The surface this nanobody covers on an Alteromonadales acylphosphatase is mostly helical. Lysines and acidic residues surround a small patch of leucine and isoleucine, with strand residues and the N-terminus at the edge.

Target sequence: MSERTLKAIVAGRVQGVFYRASVKQVAEQLGISGYAKNLANGEVEVEATGQDLKLIKFTEFLEQGPSKAEVEKVSWDYIQTKQFNGFEVQ

Starting nanobody: QWQLVESGGGLVQAGGSLRLSCTASGFTVSTFYMGWYRQTAGNEREWVAFITLSGKTYYADSVKGRFTISRDNAKNTVYLQMNSLKPEDTAVYYCAALENTEENKEHWGQGTPVTVSS

The two are predicted to dock like this:
């Protein structure tokens, strides 16, 4: 099956709570490449490339986050497919 | 022991409707991420619809508003209601299940063919 890329913006208490590290761990378990990046406005930006069903499972984790995070909203869409080398915290 | 069996495919005229069923044995559908894919000859499988553990649903843009995925836990079955069918919906439809474990194993049915005539 072909891979697809999504781009997500995560709002809430999502910086300084191990959110990006947790996202990286889940992405690696799902075979997803990309990045999770803290934005100046307090949100987290994510781009993720992987298989469709695994990407949906990944978005469910983005909404849940680790226990210390308080995720208020995840907005995502598919974008033109990109290649990444692993999954990075930025 | 783990099995997914699709049924309900067939020949239908454009504008018509079909309901596909995917019945599981050996596991409980409500504990898996369940979905439908489709494949035309010479092409890769493409996703159609997903339903999550909590019952949240997702659709490919090409089927939004026409197709509905649902789950009946009592029958251990996932459905795809396909309305307003178009010739481009012609494909073999596959049921898929993704484990809710760190191993993330996928399970597939054998497929049910759907032909939409113009």
């Amino acid at each position: 099956m072909s891979e697809r890329t999504l781009k997500a913006i995560v709002a809430g208490r999502v910086q300084g709570v191990f959110y990006r590290a947790s996202v990286k761990q889940v992405a690696e378990q799902l075979g997803i490449s990309g990045y999770a990046k803290n934005l100046a406005n307090g949100e987290v930006e994510v781009e993720a490339t992987g298989q469709d069903l695994k990407l949906i499972k990944f978005t469910e984790f983005l909404e849940q986050g680790p226990s210390k995070a308080e995720v208020e909203k995840v907005s995502w869409d598919y974008i033109q497919t990109k290649q990444f080398n692993g999954f990075e915290v930025q | 022991q783990w099995q997914l069996v699709e049924s309900g495919g067939g020949l239908v005229q454009a504008g018509g409707s079909l309901r596909l069923s995917c019945t599981a044995s050996g596991f409980t559908v409500s504990t898996f991420y369940m979905g439908w894919y489709r494949q035309t000859a010479g092409n890769e499988r493409e996703w159609v619809a997903f339903i999550t553990l909590s019952g949240k649903t997702y659709y490919a843009d090409s089927v939004k508003g026409r197709f509905t995925i649902s789950r009946d836990n009592a029958k251990n079955t996932v459905y795809l209601q396909m309305n307003s069918l178009k010739p481009e919906d012609t494909a073999v439809y596959y049921c898929a299940a993704l484990e809710n474990t760190e191993e993330n194993k996928e399970h597939w049915g054998q497929g049910t063919p759907v032909t939409v005539s113009s």

All structures and outcomes here are computed, so treat them as plausible predictions that no experiment has checked. Numbering is sequential along each chain, and residues belong to the nanobody unless marked as the target's.

At the start, CDR3 gathers around target K57, CDR2 covers target I56 and reaches target E60 and E63, and framework residues meet the N-terminus. Each round modifies the incumbent, meaning the best design so far.

Round 1 tries K56G, and predicted affinity is lower. K56 in CDR2 forms a salt bridge with target E63. Glycine removes that charge and makes the backbone more flexible, either of which could hurt. The variant has no reliable modelled placement, so here, as wherever that happens, the explanation is inferred from the old contacts.

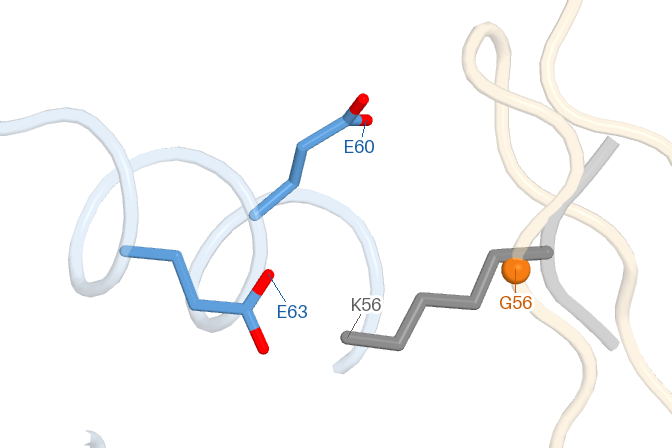
K56G near target E60 and E63, with the old side chain gray, the new residue orange and target residues blue. These views use one predicted model apiece and draw its polar contacts as dashes; the text counts only contacts that most of the models share.

In round 2, T101W lowers predicted affinity. T101 in CDR3 hydrogen-bonds to target K57 through its backbone. Tryptophan could in principle keep that bond, but the variant cannot be placed with confidence, and the large ring may disturb the loop that presents it.

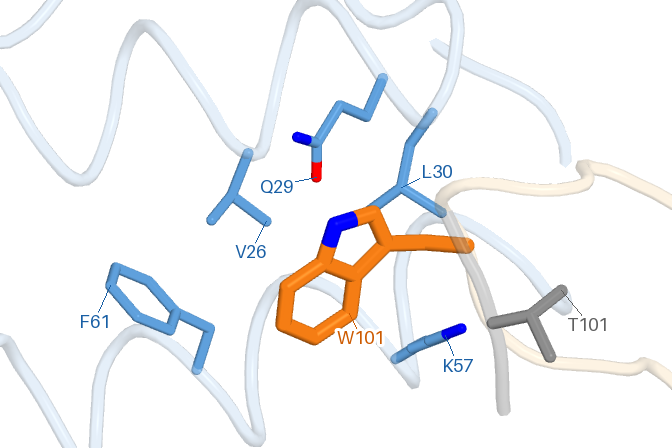
T101W overlaid on the incumbent's pose, near target Q29, L30 and K57.

Round 3 combines F50Y, K56E, L98F and E99D, for a much lower predicted affinity. In the incumbent, F50 rests against target D52, L53 and I56, L98 lies across target L53, K54 and K57, and the E99 backbone bonds to target K57. The new contacts are uncertain. Facing target E63 with another glutamate looks unfavorable, but no single change can be blamed.

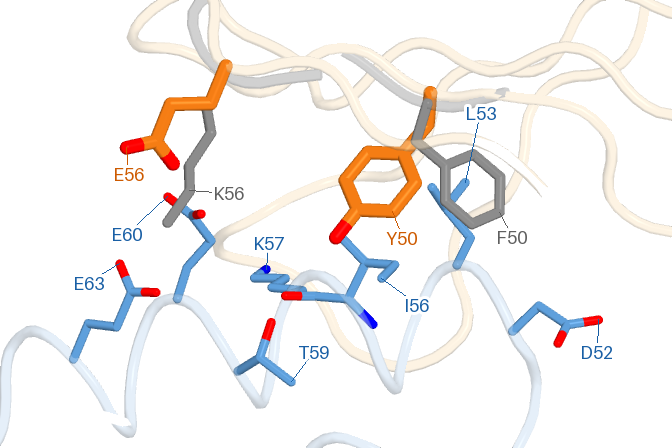
F50Y and K56E overlaid on the incumbent's pose, near target D52, I56 and E63.

Round 4 brings F50R, K56S, N104D and E106A, and predicted affinity is far lower. No dependable complex emerges. Besides altering the packing at position 50 and removing the K56 salt bridge, the set shortens E106, which lay against target K54. It also replaces the N104 amide, which hydrogen-bonds to the backbone of target Q29, with a carboxylate that cannot donate that bond.

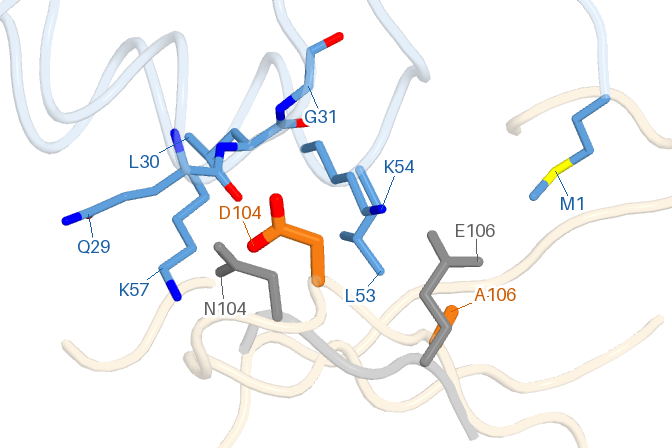
N104D and E106A overlaid on the incumbent's pose, near target Q29, K54 and K57.

With L98F and E102L in round 5, predicted affinity comes out lower. Leucine 98 fits against target L53 and the long side chains of target K54 and K57, where a rigid ring may sit poorly. E102 touches target Q29 and loses its polarity at the same time. The binding geometry is unresolved, and the two effects cannot be separated.

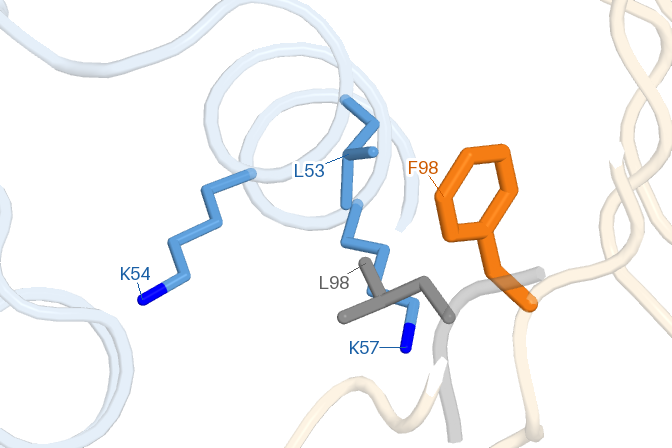
L98F beside target L53, K54 and K57.

Round 6 tests T52R, which gives lower predicted affinity. T52 in CDR2 sits against target E60, so a positive charge sounds attractive. However, the variant finds no convincing placement, and arginine may simply be too long for a spot that threonine already reaches.

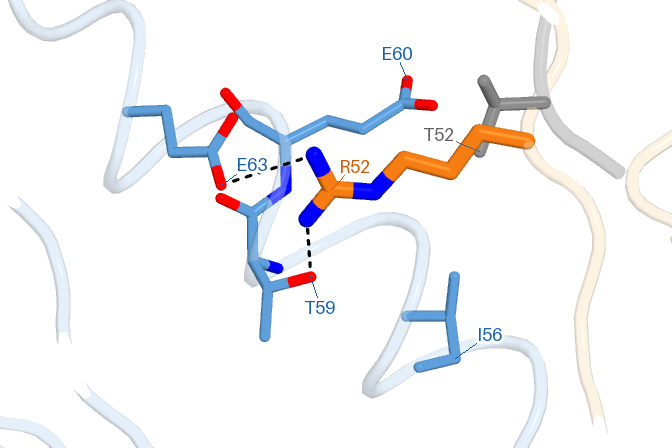
T52R among target I56, T59, E60 and E63.

N104M, in round 7, also lowers predicted affinity. N104 in CDR3 leans on target L30 while hydrogen-bonding to target K57 and the target Q29 backbone. Methionine's position is uncertain, but its hydrophobic side chain is unlikely to replace those bonds.

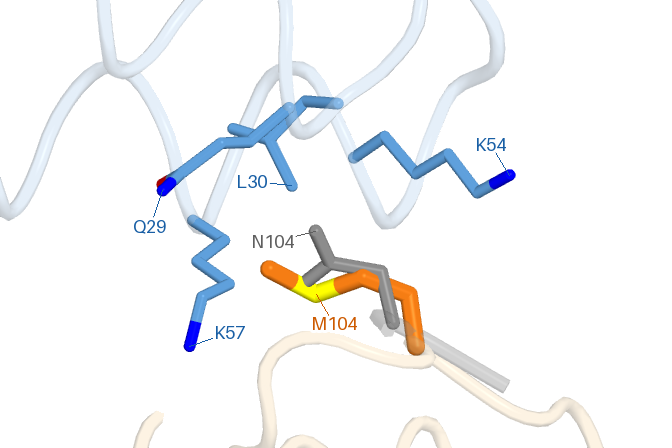
N104M near target Q29, L30 and K57.

Round 8 makes F50H, K56R, L98I and N100D, and predicted affinity is lower. These look fairly conservative, yet they reshape the side chains against target L53 and E63, while N100 only grazed target K57. Keeping a ring, a charge or a hydrophobe may not be enough when shape changes, though there is no trustworthy pose to confirm this.

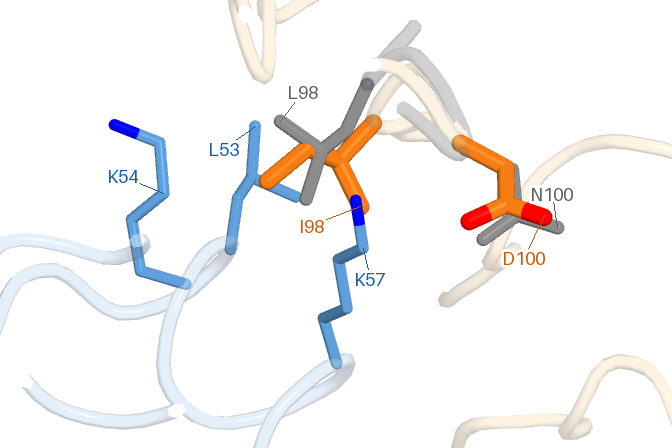
L98I and N100D near target L53, K54 and K57.

Round 9 takes E99D alone, and predicted affinity is higher. Position 99 keeps its backbone hydrogen bond to target K57, and the shorter aspartate adds a salt bridge to the same lysine. The charge is identical, so the gain probably comes from where it is held. Any such benefit was hidden by the accompanying changes in round 3. E99D enters the incumbent.

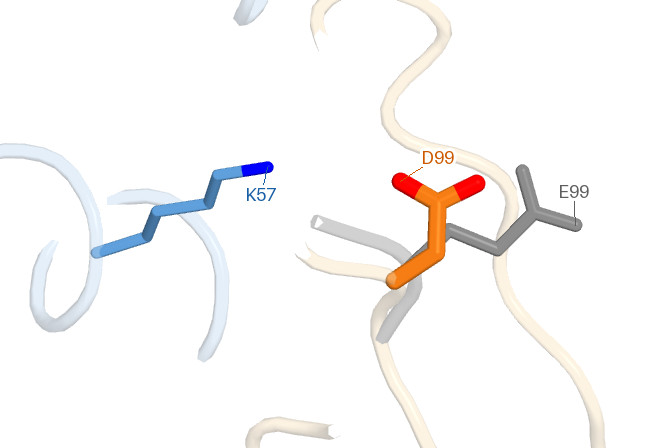
E99D beside target K57.

Round 10 pairs M34F with F50D, and predicted affinity is much higher. Position 34 in CDR1 only brushes target L53, before and after. D50 still touches target I56 but gives up the other packing of F50 and lies near target D52, a pairing of like charges that would normally repel.

The neighbors adjust. Y37 trades its hydrogen bond to the target L53 backbone for one to target D52, and T52 gains packing against target I56 and a hydrogen bond to target E60. Meanwhile Y33 loses contact with target L53, and E44 loses its bond to the target S2 backbone. The interface may be seated better overall, but neither change can take sole credit. Both are carried forward.

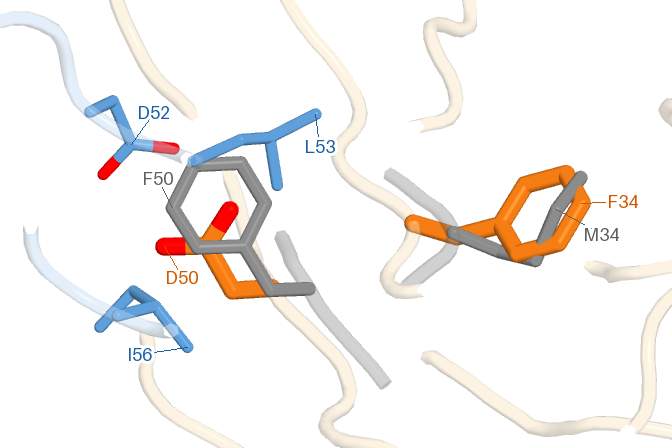
F50D and M34F near target D52, L53 and I56.

Round 11 applies F34M, D50F, D99E and E102P, leaving predicted affinity far lower. F50 regains its packing, but the salt bridge to target K57 disappears, as do the Y37 bond to target D52 and the T52 contact with target I56. Position 102 stays marginal at target Q29. Undoing the earlier gains is the likeliest cause.

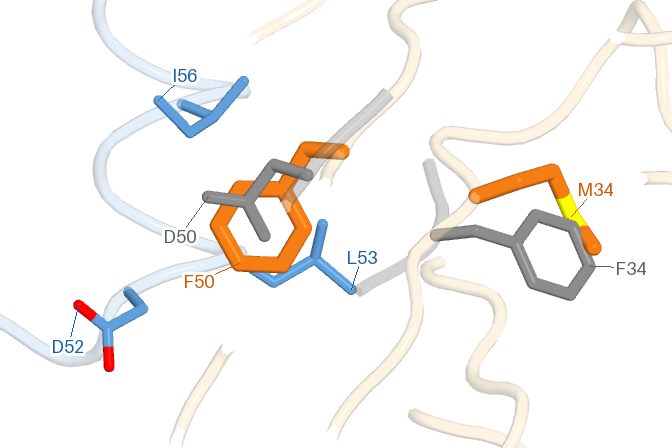
D50F and F34M near target D52, L53 and I56.

In round 12, L53K and T101F make predicted affinity much lower. The nanobody's position 53 hardly reaches target E60 with either side chain, so lysine gains no salt bridge. F101 loses the backbone bond to target K57, D99 loses its own, and N104 lets go of the target Q29 backbone, although Y33 gains contact with target I56. Together with round 2, this suggests that a large ring at 101 distorts CDR3.

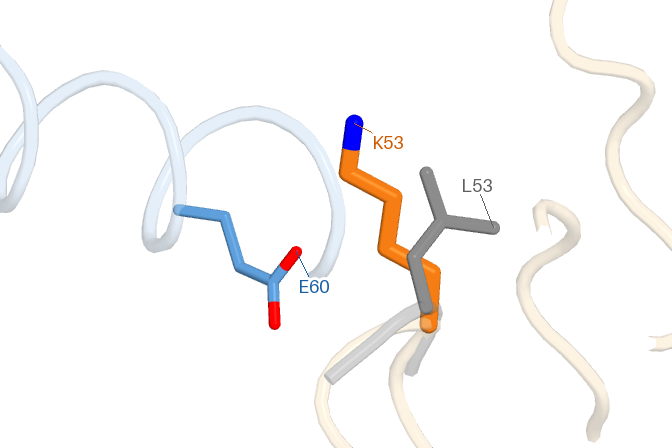
The nanobody's L53K beside target E60.

Round 13 introduces T28A, E102P, E103Y and K105L, and predicted affinity moves higher. None of the new residues, in CDR1 or CDR3, holds a steady contact with the target, though E44 recovers its bond to the target S2 backbone. Proline might stiffen CDR3, but the contacts do not really explain the gain. All four changes join the incumbent.

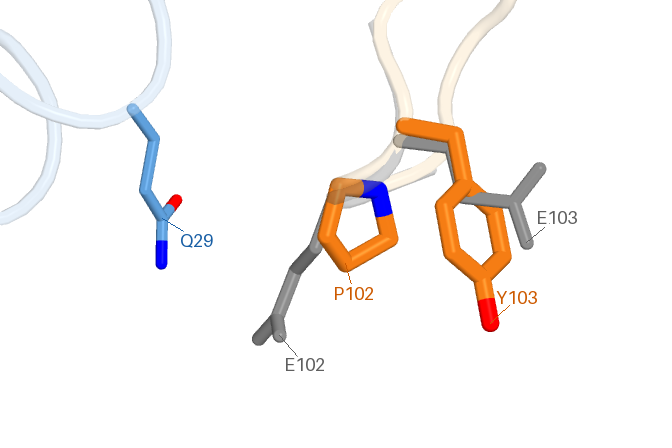
E102P and E103Y near target Q29.

Round 14 tries G35E with Y58N, and predicted affinity is far lower. Y58 in CDR2 covers target I56 and W76, a hydrophobic surface that asparagine would cover poorly. G35 lies just within reach of target L53, where glutamate adds both bulk and charge. Either could be why the variant has no well-defined pose.

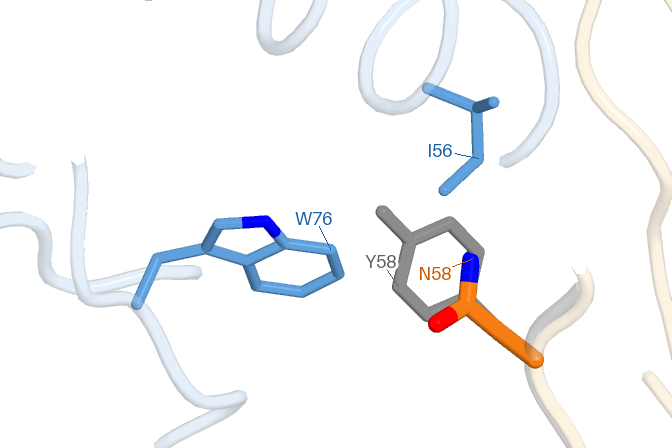
Y58N overlaid on the incumbent's pose, beside target I56 and W76.

N104W alone, in round 15, gives much lower predicted affinity. The complex cannot be modelled with confidence. As with methionine, extra hydrophobic surface near target L30 seems a poor exchange for a compact amide that bonds to target Q29 and K57.

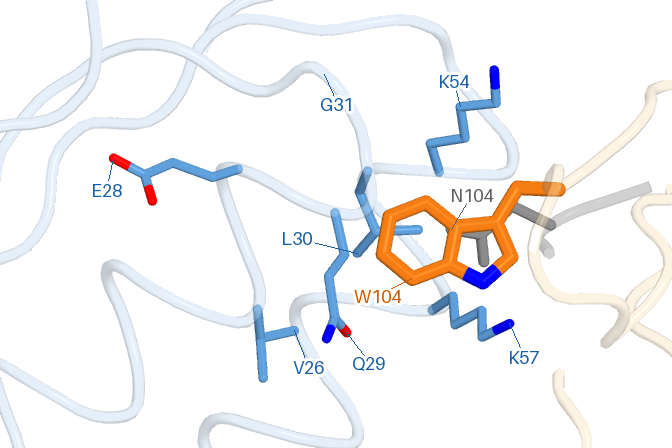
N104W overlaid on the incumbent's pose, near target Q29, L30 and K57.

Round 16 makes the reversions F34M and D99E, and predicted affinity is much lower. E99 keeps the backbone bond to target K57 but loses the salt bridge. A new Y33 hydrogen bond to target E60 and Y37 packing against target L53 do not compensate. The drop is larger than the gain in round 9, hinting that F34 matters despite its minimal contact, perhaps by supporting the nanobody's own loops.

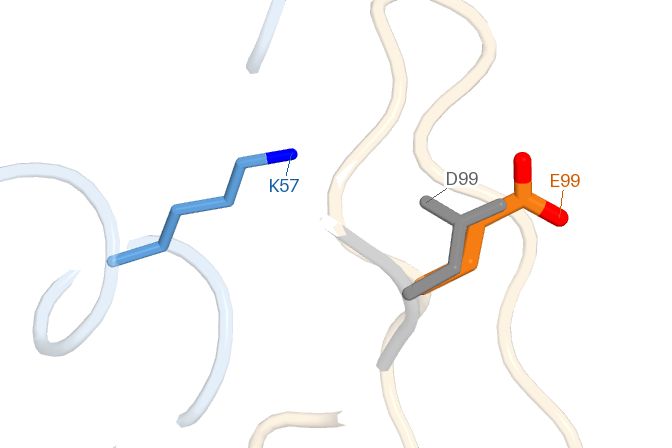
D99E beside target K57.

For round 17, the changes are L53H, K56Y, A96F and L98E, and predicted affinity ends up far lower. The set removes the charge paired with target E63, puts a ring where A96 skimmed target L53, and replaces the hydrophobic L98 with a carboxylate. The nanobody's own L53 had little contact to lose. Without a credible pose, the cause stays open.

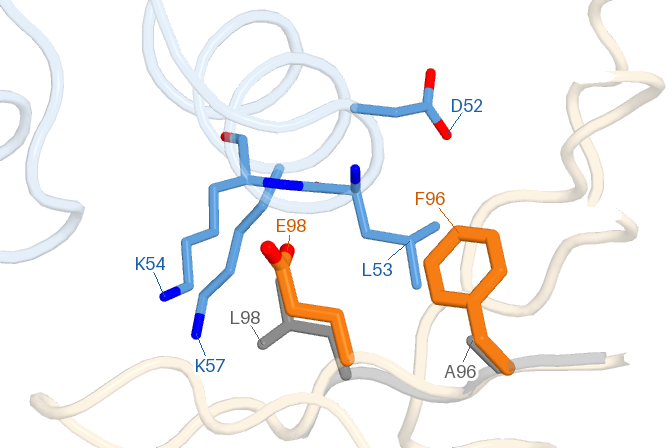
L98E and A96F overlaid on the incumbent's pose, near target L53, K54 and K57.

Round 18 combines D50Y and N104F, with much lower predicted affinity as the result. Tyrosine returns bulk beside target D52 and I56, while phenylalanine cannot make the side-chain hydrogen bonds of N104. The new arrangement is uncertain, but the outcome agrees with every other replacement at 104.

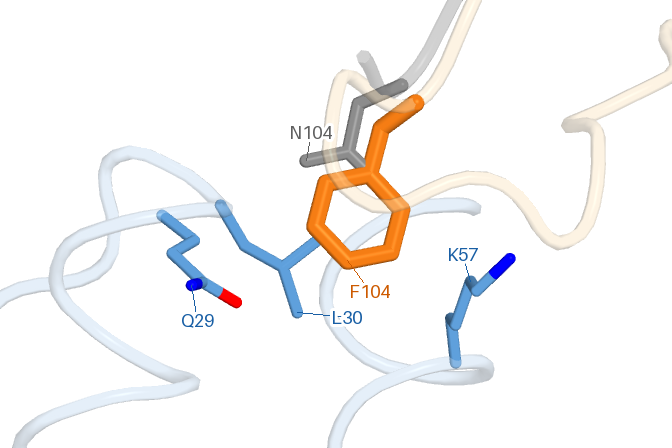
N104F near target Q29, L30 and K57.

The best design is the incumbent from round 13. It carries T28A, M34F, F50D, E99D, E102P, E103Y and K105L, and has a confidently modelled interface and a much higher predicted affinity than the start.

Final nanobody: QWQLVESGGGLVQAGGSLRLSCTASGFAVSTFYFGWYRQTAGNEREWVADITLSGKTYYADSVKGRFTISRDNAKNTVYLQMNSLKPEDTAVYYCAALDNTPYNLEHWGQGTPVTVSS

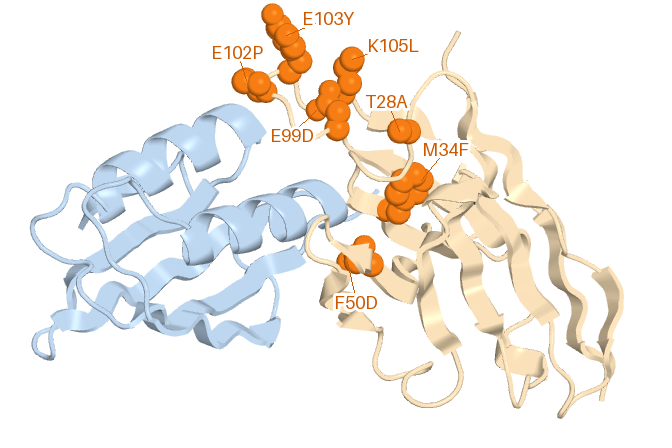
The final complex, with the target pale blue, the nanobody pale orange and side chains that differ from the start as orange spheres.

Against this target, the predictions favor a CDR3 that surrounds target K57 with well-placed polar groups: a short acid at 99, the backbones of 99 and 101, and asparagine at 104, which also reaches target Q29. Leucine at 98 covers the adjoining target L53. In CDR2, they favor small hydroxyl side chains at 52 and 54 for target E60, lysine at 56 for target E63, and tyrosine at 58 over target I56 and W76. Y33 and framework residues Y37, E44, W47 and W108 complete the interface, though none was varied.

F34 with D50 is favored as a pair, and A28, P102, Y103 and L105 as a group, so keep those sets together. The predictions argue against large rings at 101, hydrophobic replacements at 104, arginine at 52 and giving up the lysine at 56. On this surface, a complementary charge appears to help only when its side chain has the length and position to meet its partner.